# Editing a minibinder against FAM161 homolog famh-136

The target is FAM161 homolog famh-136, from Rhabditida.

Target sequence: MSNSTMEATQMKVKLAVDEMIDDLDKTYLRDMQKSMFQCSARCCDNKKTTRDAVENCVESCNDGMKKAQGYLEKELGGLQDQLSRCAMTCYDKLVQQFGPDVNKYSESQKLSFNEKLDSCVSVCADDHIKLIPAIKKRFAKNT

Starting binder: MIDFLGLVSPEEVREELKEVREEKKERRKRRKERRKKSGSFSLEDIYERLSDLRDDFKLDIDEIFLERMAKSI

Computed backbone of the complex, before any changes:
């Protein structure tokens, strides 16, 4: 039986995202990095240009990587936003069930509330991890 | 007299990122200990825990791309 505590839930999301990033690295990012370094090497060939011109040339070689970085930030930010909304819904539904004054819960109610909350958020995480294959496809198409 | 230009090497950037990660780890450890002592399960606590994931993702992305971008010498 998988551990459904909030800590275990955070870890499984982090591990799933780490796995996605490793896959994107092997499939796309290393080739982009190779192309970027080849571009930068060419910037240094002309010794008649100024230091500022070389710096600007090298910086422009980063444009593909900057686009990929921004796109990945957008996708993971959206995933996190959706997960947070799902967890907030879990909490609000439980407050409806147990009552609005969280400070008045008995120790038994606190334990039950927390167990149900951890379970609900764990399901949220599982559902959002299933979105990772689509994120990878969009990354490949848009970078 | 020798003029000196302040340059940040890749090794120095890696060391700074390690220090940032260690400081964040220690801060999270202290927050976790406070939650255990208080027994907190407020909406703010849930948001804080999930915000740690967002911070980790952002830091991980920043490190990956910082290490990979070309830099002028």
């Amino acid at each position: 039986m998988s551990n459904s505590t909030m800590e275990a839930t955070q870890m499984k999301v982090k591990l799933a995202v780490d796995e996605m990033i490793d896959d994107l690295d092997k499939t796309y990012l290393r080739d982009m990095q190779k192309s970027m370094f080849q571009c930068s090497a060419r910037c240094c060939d002309n010794k008649k240009t100024t230091r500022d011109a070389v710096e600007n040339c090298v910086e422009s070689c980063n444009d593909g990587m900057k686009k990929a970085q921004g796109y990945l930030e957008k996708e993971l930010g959206g995933l996190q936003d959706q997960l947070s909304r799902c967890a907030m819904t879990c909490y609000d539904k439980l407050v409806q069930q147990f009552g609005p004054d969280v400070n008045k819960y008995s120790e038994s109610q606190k334990l039950s509330f927390n167990e149900k909350l951890d379970s609900c958020v764990s399901v949220c995480a599982d559902d959002h991890i299933k979105l990772i294959p689509a994120i990878k496809k969009r990354f490949a198409k848009n970078t | 007299m020798i003029d000196f230009l302040g340059l940040v090497s890749p090794e120095e950037v890696r060391e700074e990122l390690k220090e940032v990660r260690e400081e964040k780890k220690e801060r999270r450890k202290r927050r976790k200990e406070r939650r255990k002592k208080s027994g907190s399960f407020s909406l703010e606590d849930i948001y804080e825990r999930l915000s740690d994931l967002r911070d980790d993702f952002k830091l991980d992305i920043d490190e990956i791309f910082l290490e990979r971008m070309a830099k002028s010498i």

Every structure and effect described here comes from prediction, and none has been measured.

## 1. Ile46Phe + Lys58Tyr

Of the starting design and this variant, the predicted better binder is the starting design, which remains the reference. Both edits fall in the binder's second helix, where Ile46 rests against target Tyr91 and Leu117, and Lys58 forms a salt bridge with target Glu73. The variant has no reliable pose, so we cannot tell whether the added ring at 46 or the lost charge is responsible.

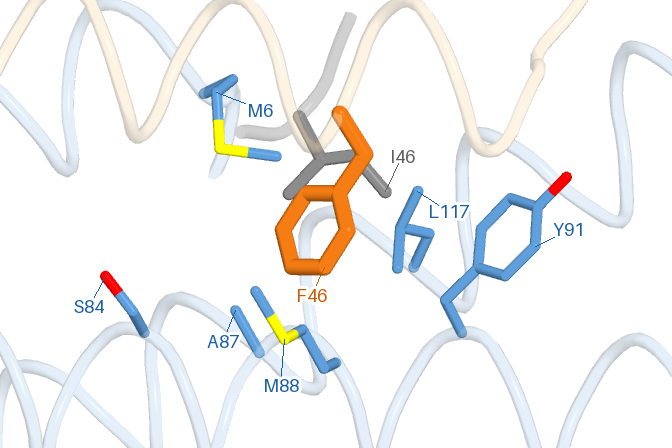
Ile46Phe, laid onto the earlier pose near target Met88, Tyr91 and Leu117, with the old side chain gray, the new one orange and target residues blue. These views use one predicted model apiece and draw its polar contacts as dashes; the description keeps to bonds found in a majority of the models.

## 2. Arg49Phe + Ile64Leu

This pair is predicted to enhance affinity and becomes the reference. In the second helix, Phe49 keeps the arginine's contact with target Met6 and extends across Thr9, Gln10 and Val121. Further along, Leu64 settles against target Ile21, Asp25 and Leu29, where isoleucine only grazed the surface. Better nonpolar burial at either site could outweigh the loss of binder Asp60's salt bridge to target Lys14.

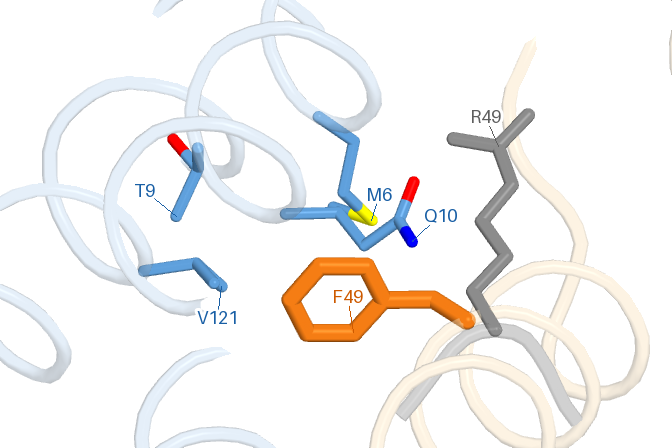
Arg49Phe beside target Met6, Thr9, Gln10 and Val121.

## 3. Leu50Phe + Ile61Asn

This form is expected to grip the target about as tightly as the reference, which stays. Phe50, in the second helix, adds contacts with target Leu83, Ala87 and Val121. On the same helix, Asn61 gives up the isoleucine's packing against target Leu72, Glu73 and Leu76 for a hydrogen bond to the Gln69 backbone. A gain and a loss may be cancelling.

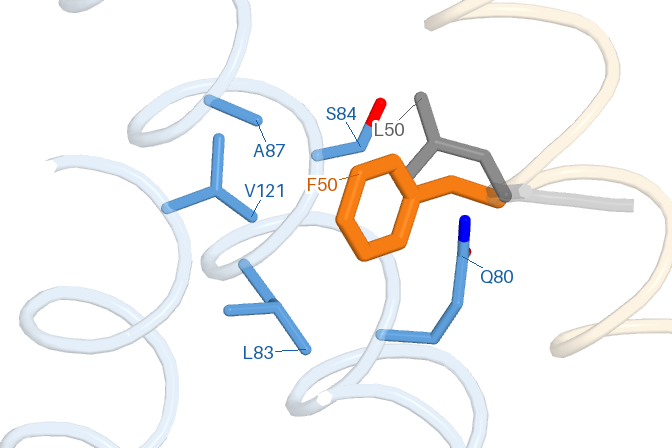
Leu50Phe among target Gln80, Leu83, Ser84, Ala87 and Val121.

## 4. Lys32Glu + Ile46Trp

Neither this variant nor the reference is the better predicted binder, so we keep the reference. Trp46 spreads over target Met6, Ala87, Met88, Tyr91, Leu117 and Val121, and hydrogen-bonds to the Ala87 backbone, so a large ring can fit here. However, binder Phe49 loses target Thr9 and Val121, and Glu32, in the first helix, puts a negative charge near target Glu7. Either could offset the extra burial.

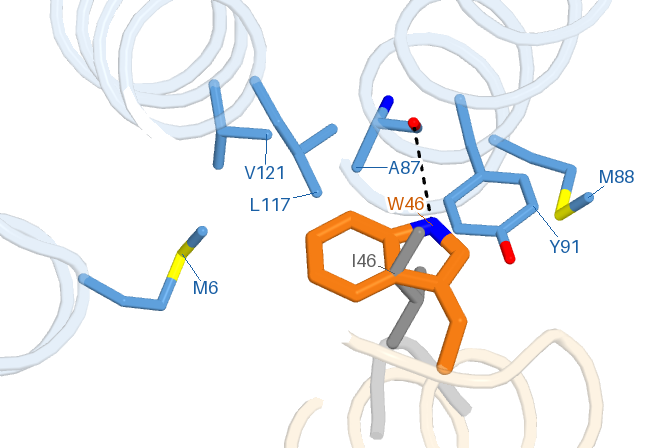
Ile46Trp with target Met6, Ala87, Met88, Tyr91, Leu117 and Val121.

## 5. Arg35Met + Arg68Ala

These edits are classed as reducing predicted affinity and are dropped. Arg68, in the binder's C-terminal loop, pairs with target Asp25 and lies along Gln33 and Met65, whereas alanine offers only a backbone hydrogen bond to Gln33. Met35, in the first helix, reaches target Glu7, where arginine had no steady partner. The lost salt bridge is a plausible cause, though the edits are not separated.

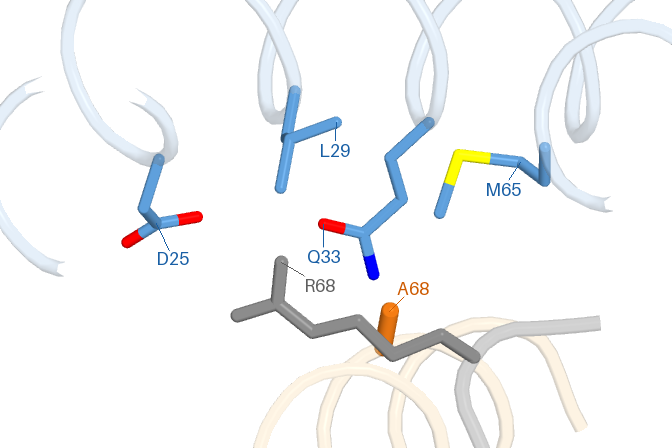
Arg68Ala near target Asp25, Leu29, Gln33 and Met65.

## 6. Phe41His + Phe49Ala

The modelled grip is essentially unchanged, and the reference stands. His41, in the loop between the helices, retains the contacts with target Asn114 and adds a hydrogen bond to Asp118. Ala49 surrenders the ring's packing, making just a backbone hydrogen bond to target Gln10. Either the new bond compensates, or Phe49 matters less than its contacts suggest.

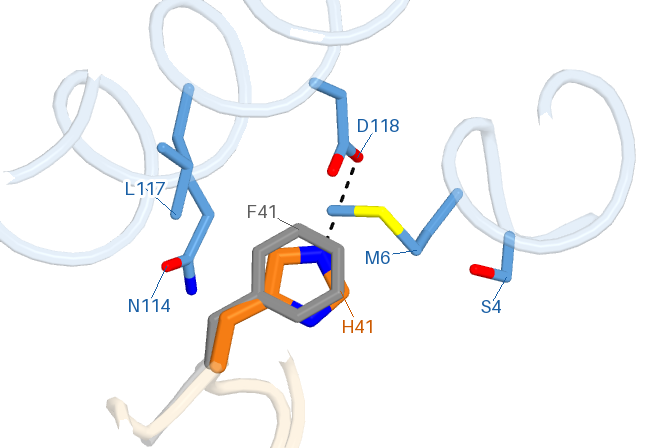
Phe41His beside target Asn114, Leu117 and Asp118.

## 7. Lys37Pro + Ser40Pro

The prediction favors neither this variant nor the reference, which is retained. Position 37, late in the first helix, has no lasting target contact as lysine or proline. In the connecting loop, Pro40 meets target Val102 and Lys110, where serine only brushed Lys110 and Asn114. The pose shifts, and the added contact brings no net benefit.

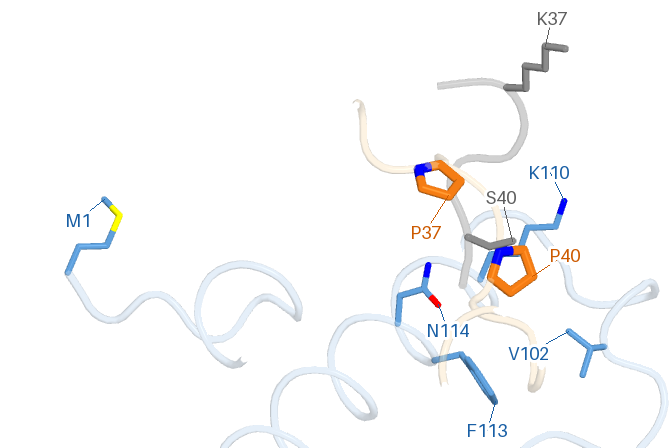
Ser40Pro and Lys37Pro, with target Val102, Lys110, Phe113 and Asn114.

## 8. Phe57Leu + Phe65Met

Here the predicted affinity falls sharply, and both edits are discarded. In the second helix, Phe57 spans target Val13, Val17, Leu76, Leu79 and Gln80, but leucine reaches only Val17. Binder Phe65 contacts target Leu29, Met65, Ala68 and Gln69, and methionine keeps just Leu29 and Gln69. The smaller side chains probably leave these largely hydrophobic sites underfilled, though we cannot divide the cost between them.

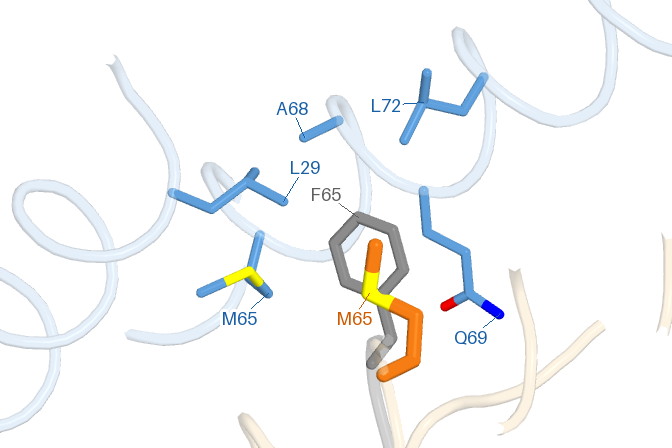
Phe65Met among target Leu29, Met65, Ala68, Gln69 and Leu72.

## 9. Arg35Met + Phe49Tyr

This form is predicted to hold the target less tightly, so the reference stays. Met35 again touches target Glu7. In a shifted pose, Tyr49 keeps target Met6 and meets Glu7, but loses Thr9 and Val121. The hydroxyl may be awkward to bury, yet the variant with Ala49 lost those contacts without a net penalty. Arg35Met, shared with variant 5, is also a suspect.

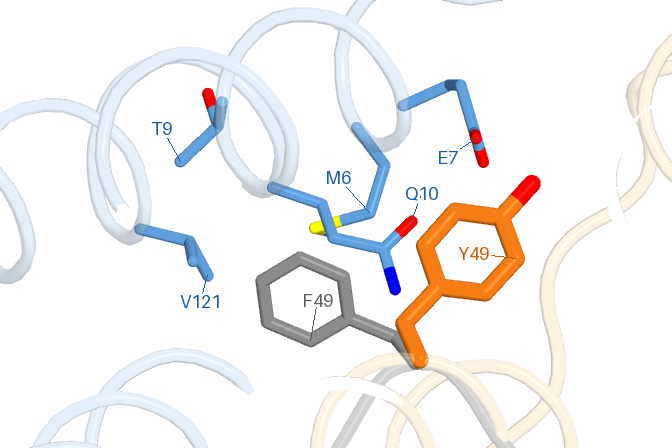
Phe49Tyr near target Met6, Glu7, Thr9, Gln10 and Val121.

## 10. Arg35Val + Phe65His

Of the two designs, the reference is by far the better predicted binder and is kept. The variant cannot be placed with confidence, so there are no new contacts to read. Arg35 had no steady partner, whereas Phe65 lay against target Leu29, Met65 and Ala68. A smaller, polar ring probably suits that patch poorly, consistent with variant 8, although an effect of valine on the first helix remains possible.

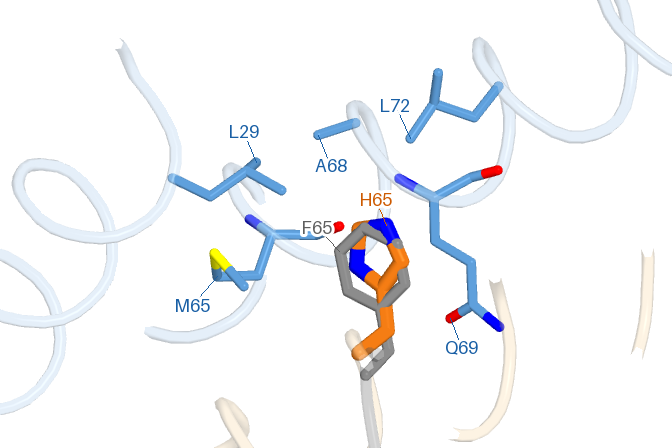
Phe65His with target Leu29, Met65, Ala68, Gln69 and Leu72.

## 11. Arg31Phe + Ser40Thr

This pair lowers computed affinity and is set aside. Phe31, in the first helix, lies against target Glu7 and Gln10, where arginine only skimmed Glu7. Thr40 reaches target Val102 and Phe113. Both residues gain contact, so local packing does not explain the result. The pose also moves, and binder Phe49 loses target Thr9.

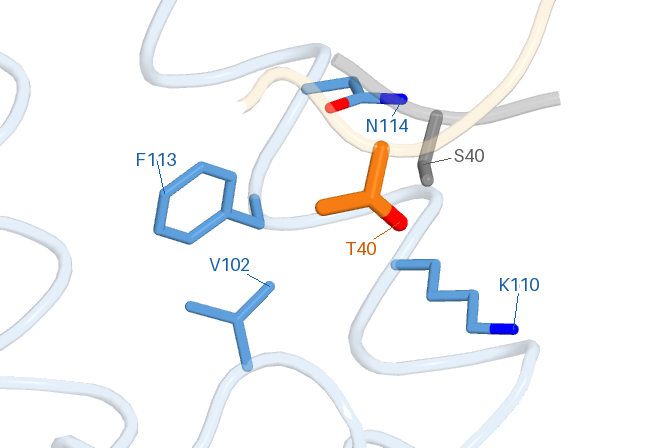
Ser40Thr near target Val102, Lys110, Phe113 and Asn114.

## 12. Arg31Leu + Ser72Ala

The expected grip is looser, and the reference is unchanged. Leu31 touches target Gln10. Near the binder's C-terminus, Ala72 leaves the serine's site at target Glu55 and Val58, and only grazes Gln33 and Phe37. That may cost something, but Arg31 is again replaced by a hydrophobic residue, and its charge may be useful near the acidic target Glu7.

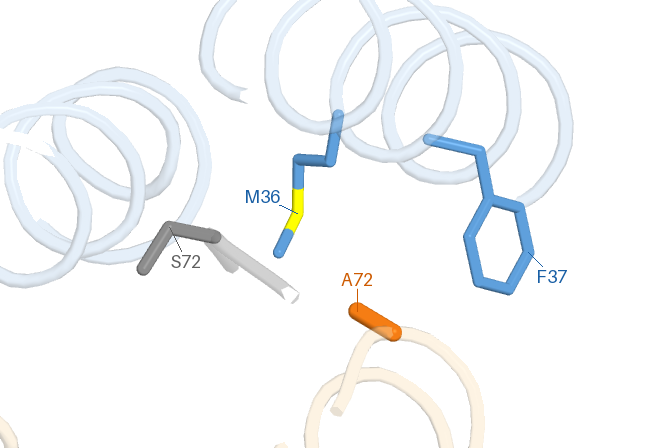
Ser72Ala, with the old binder laid onto the new pose, near target Met36 and Phe37.

## 13. Phe41Arg + Ser72Gln

The variant is the better predicted binder and takes over as the reference. Arg41 preserves the contacts with target Asn114, adds Leu117 and forms a salt bridge with Asp118. Gln72 stays against target Glu55 but loses Val58. The new charge pair is the likelier source of the gain, though it is not isolated, and binder Arg35 also now pairs with target Glu7. Binder Arg28 loses its hydrogen bond to target Gln10, as in many rejected variants, so that bond appears dispensable.

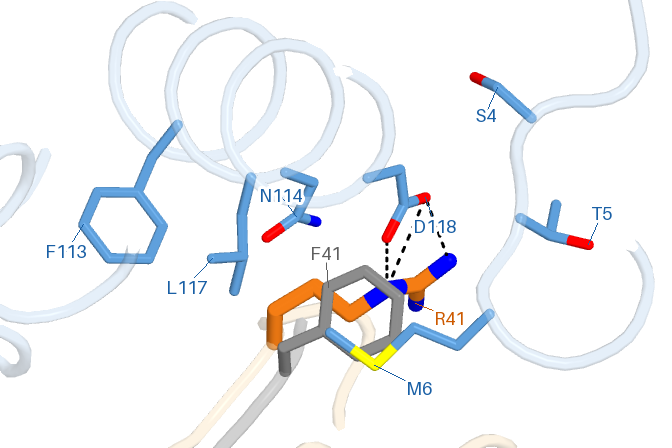
Phe41Arg beside target Asn114, Leu117 and Asp118.

## 14. Ser40Tyr + Leu50Thr

These edits raise predicted affinity, and both are carried into the new reference. Tyr40 covers target Val102, Tyr105, Lys110 and Phe113, the patch that Phe41 occupied in the starting design. Thr50 keeps the leucine's backbone hydrogen bond to target Gln80 and its contact with Ser84, while binder Phe49 gains target Ala87. The ring at 40 plausibly helps by filling a patch that proline and threonine only partly reach, though Thr50 may contribute.

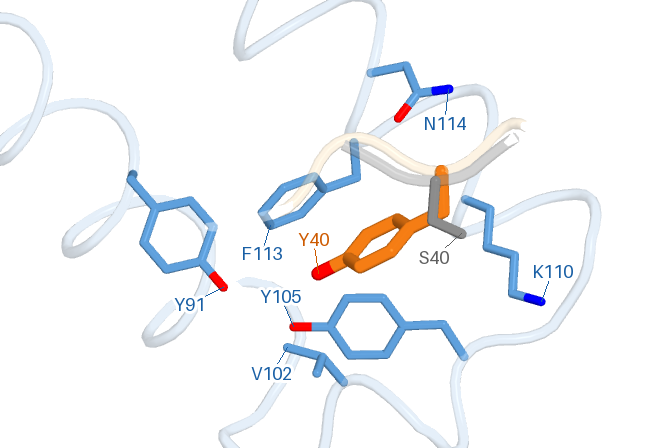
Ser40Tyr among target Val102, Tyr105, Lys110 and Phe113.

## 15. Ile46Phe + Gln72Tyr

This form is modelled as gripping far less tightly, and the reference holds. Phe46 keeps target Met6, Ala87, Met88 and Leu117 but loses Tyr91, while Tyr72 leaves target Glu55 for Gln33 and Phe37. The pose shifts, breaking binder Arg31's salt bridge to target Glu7 and binder Tyr40's contact with target Phe113. Both variants carrying Phe46 fare poorly, but tryptophan was tolerated, so bulk alone is an unlikely explanation.

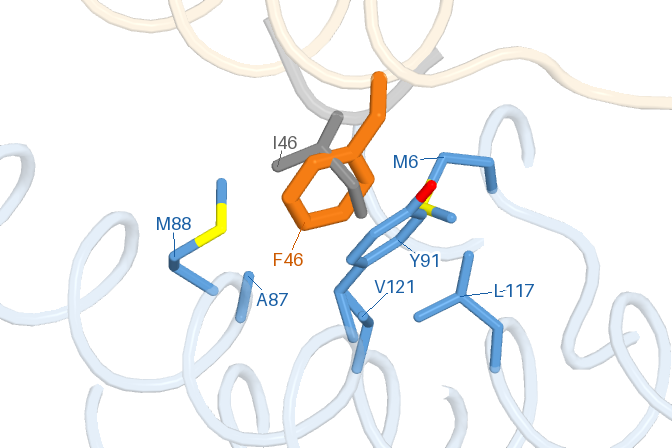
Ile46Phe with target Met6, Ala87, Met88, Tyr91, Leu117 and Val121.

## 16. Asp56Ser + Gln72Ala

The reference is predicted to bind better than this variant and is retained. In the second helix, Ser56 still touches target Lys14, but lacks the aspartate's hydrogen bond to Gln10 and its negative charge beside the lysine. Ala72 keeps target Glu55 and adds Val58. The contacts point toward position 56, although both variants with Ala72 lose ground.

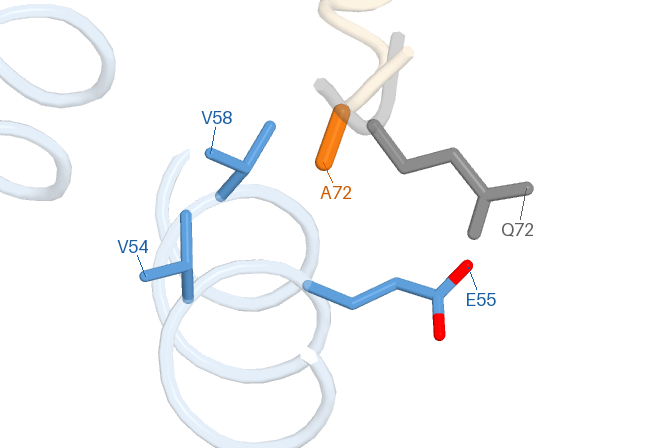
Gln72Ala near target Val54, Glu55 and Val58.

## 17. Asp60Met + Arg68Tyr

The computed effect is reduced affinity, and neither edit is kept. Met60, in the second helix, removes a negative charge near target Asp18 and lies across Lys14, Val17, Asp18 and Ile21, which looks favorable. Tyr68 trades the salt bridge to target Asp25 for a hydrogen bond and touches Leu29. Meanwhile, binder Leu64 loses target Leu29, and binder Met69 loses target Asn62 and Lys66. Together with variant 5, this suggests that position 68 benefits from arginine's charge.

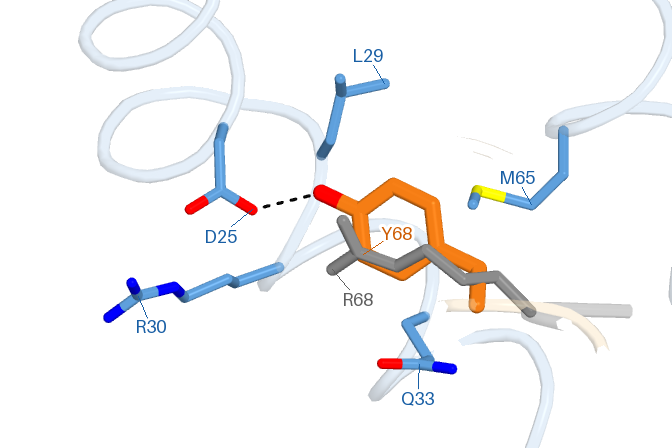
Arg68Tyr among target Asp25, Leu29, Arg30, Gln33 and Met65.

## The final design

The best design is variant 14, carrying Ser40Tyr + Phe41Arg + Arg49Phe + Leu50Thr + Ile64Leu + Ser72Gln. It is predicted to bind far better than the starting design, with a confidently modelled interface.

Final binder: MIDFLGLVSPEEVREELKEVREEKKERRKRRKERRKKSGYRSLEDIYEFTSDLRDDFKLDIDELFLERMAKQI

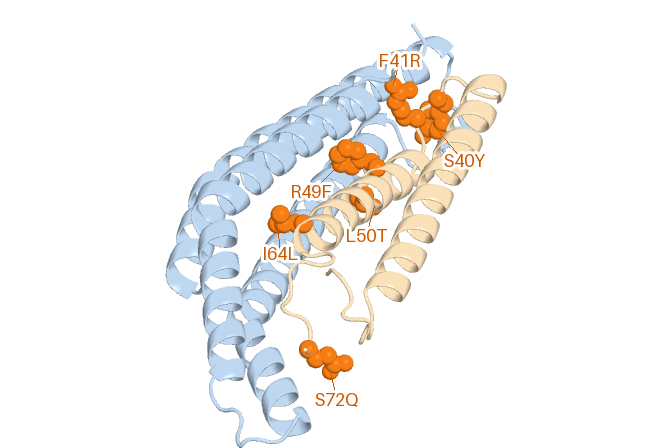
The final complex, with the target pale blue, the binder pale orange and side chains that differ from the start as orange spheres.

## What this target wants

Since every edit came with a partner, these preferences are inferences. The predictions favor a hydrophobic face along the binder's second helix, most clearly Phe57 against target Val13, Val17 and Leu76, and Phe65 against target Leu29, Met65 and Ala68. Binder Ile46, Phe49 and Leu64 extend that face, while positions 49, 50 and 61 allow some latitude.

In the connecting loop, they favor an aromatic residue at 40, facing target Tyr105 and Phe113. Around the edges they favor complementary polar groups: binder Arg41 for target Asp118, Arg68 for Asp25, Arg31 for Glu7, and Asp56 for Gln10 and Lys14.

The changes to avoid, on these predictions, are smaller or polar replacements for Phe57 and Phe65, phenylalanine at 46, alanine or tyrosine at 72, and uncharged substitutes for arginines 31, 35 and 68. Added contact alone is a poor guide, especially when it displaces the binder's neighboring side chains.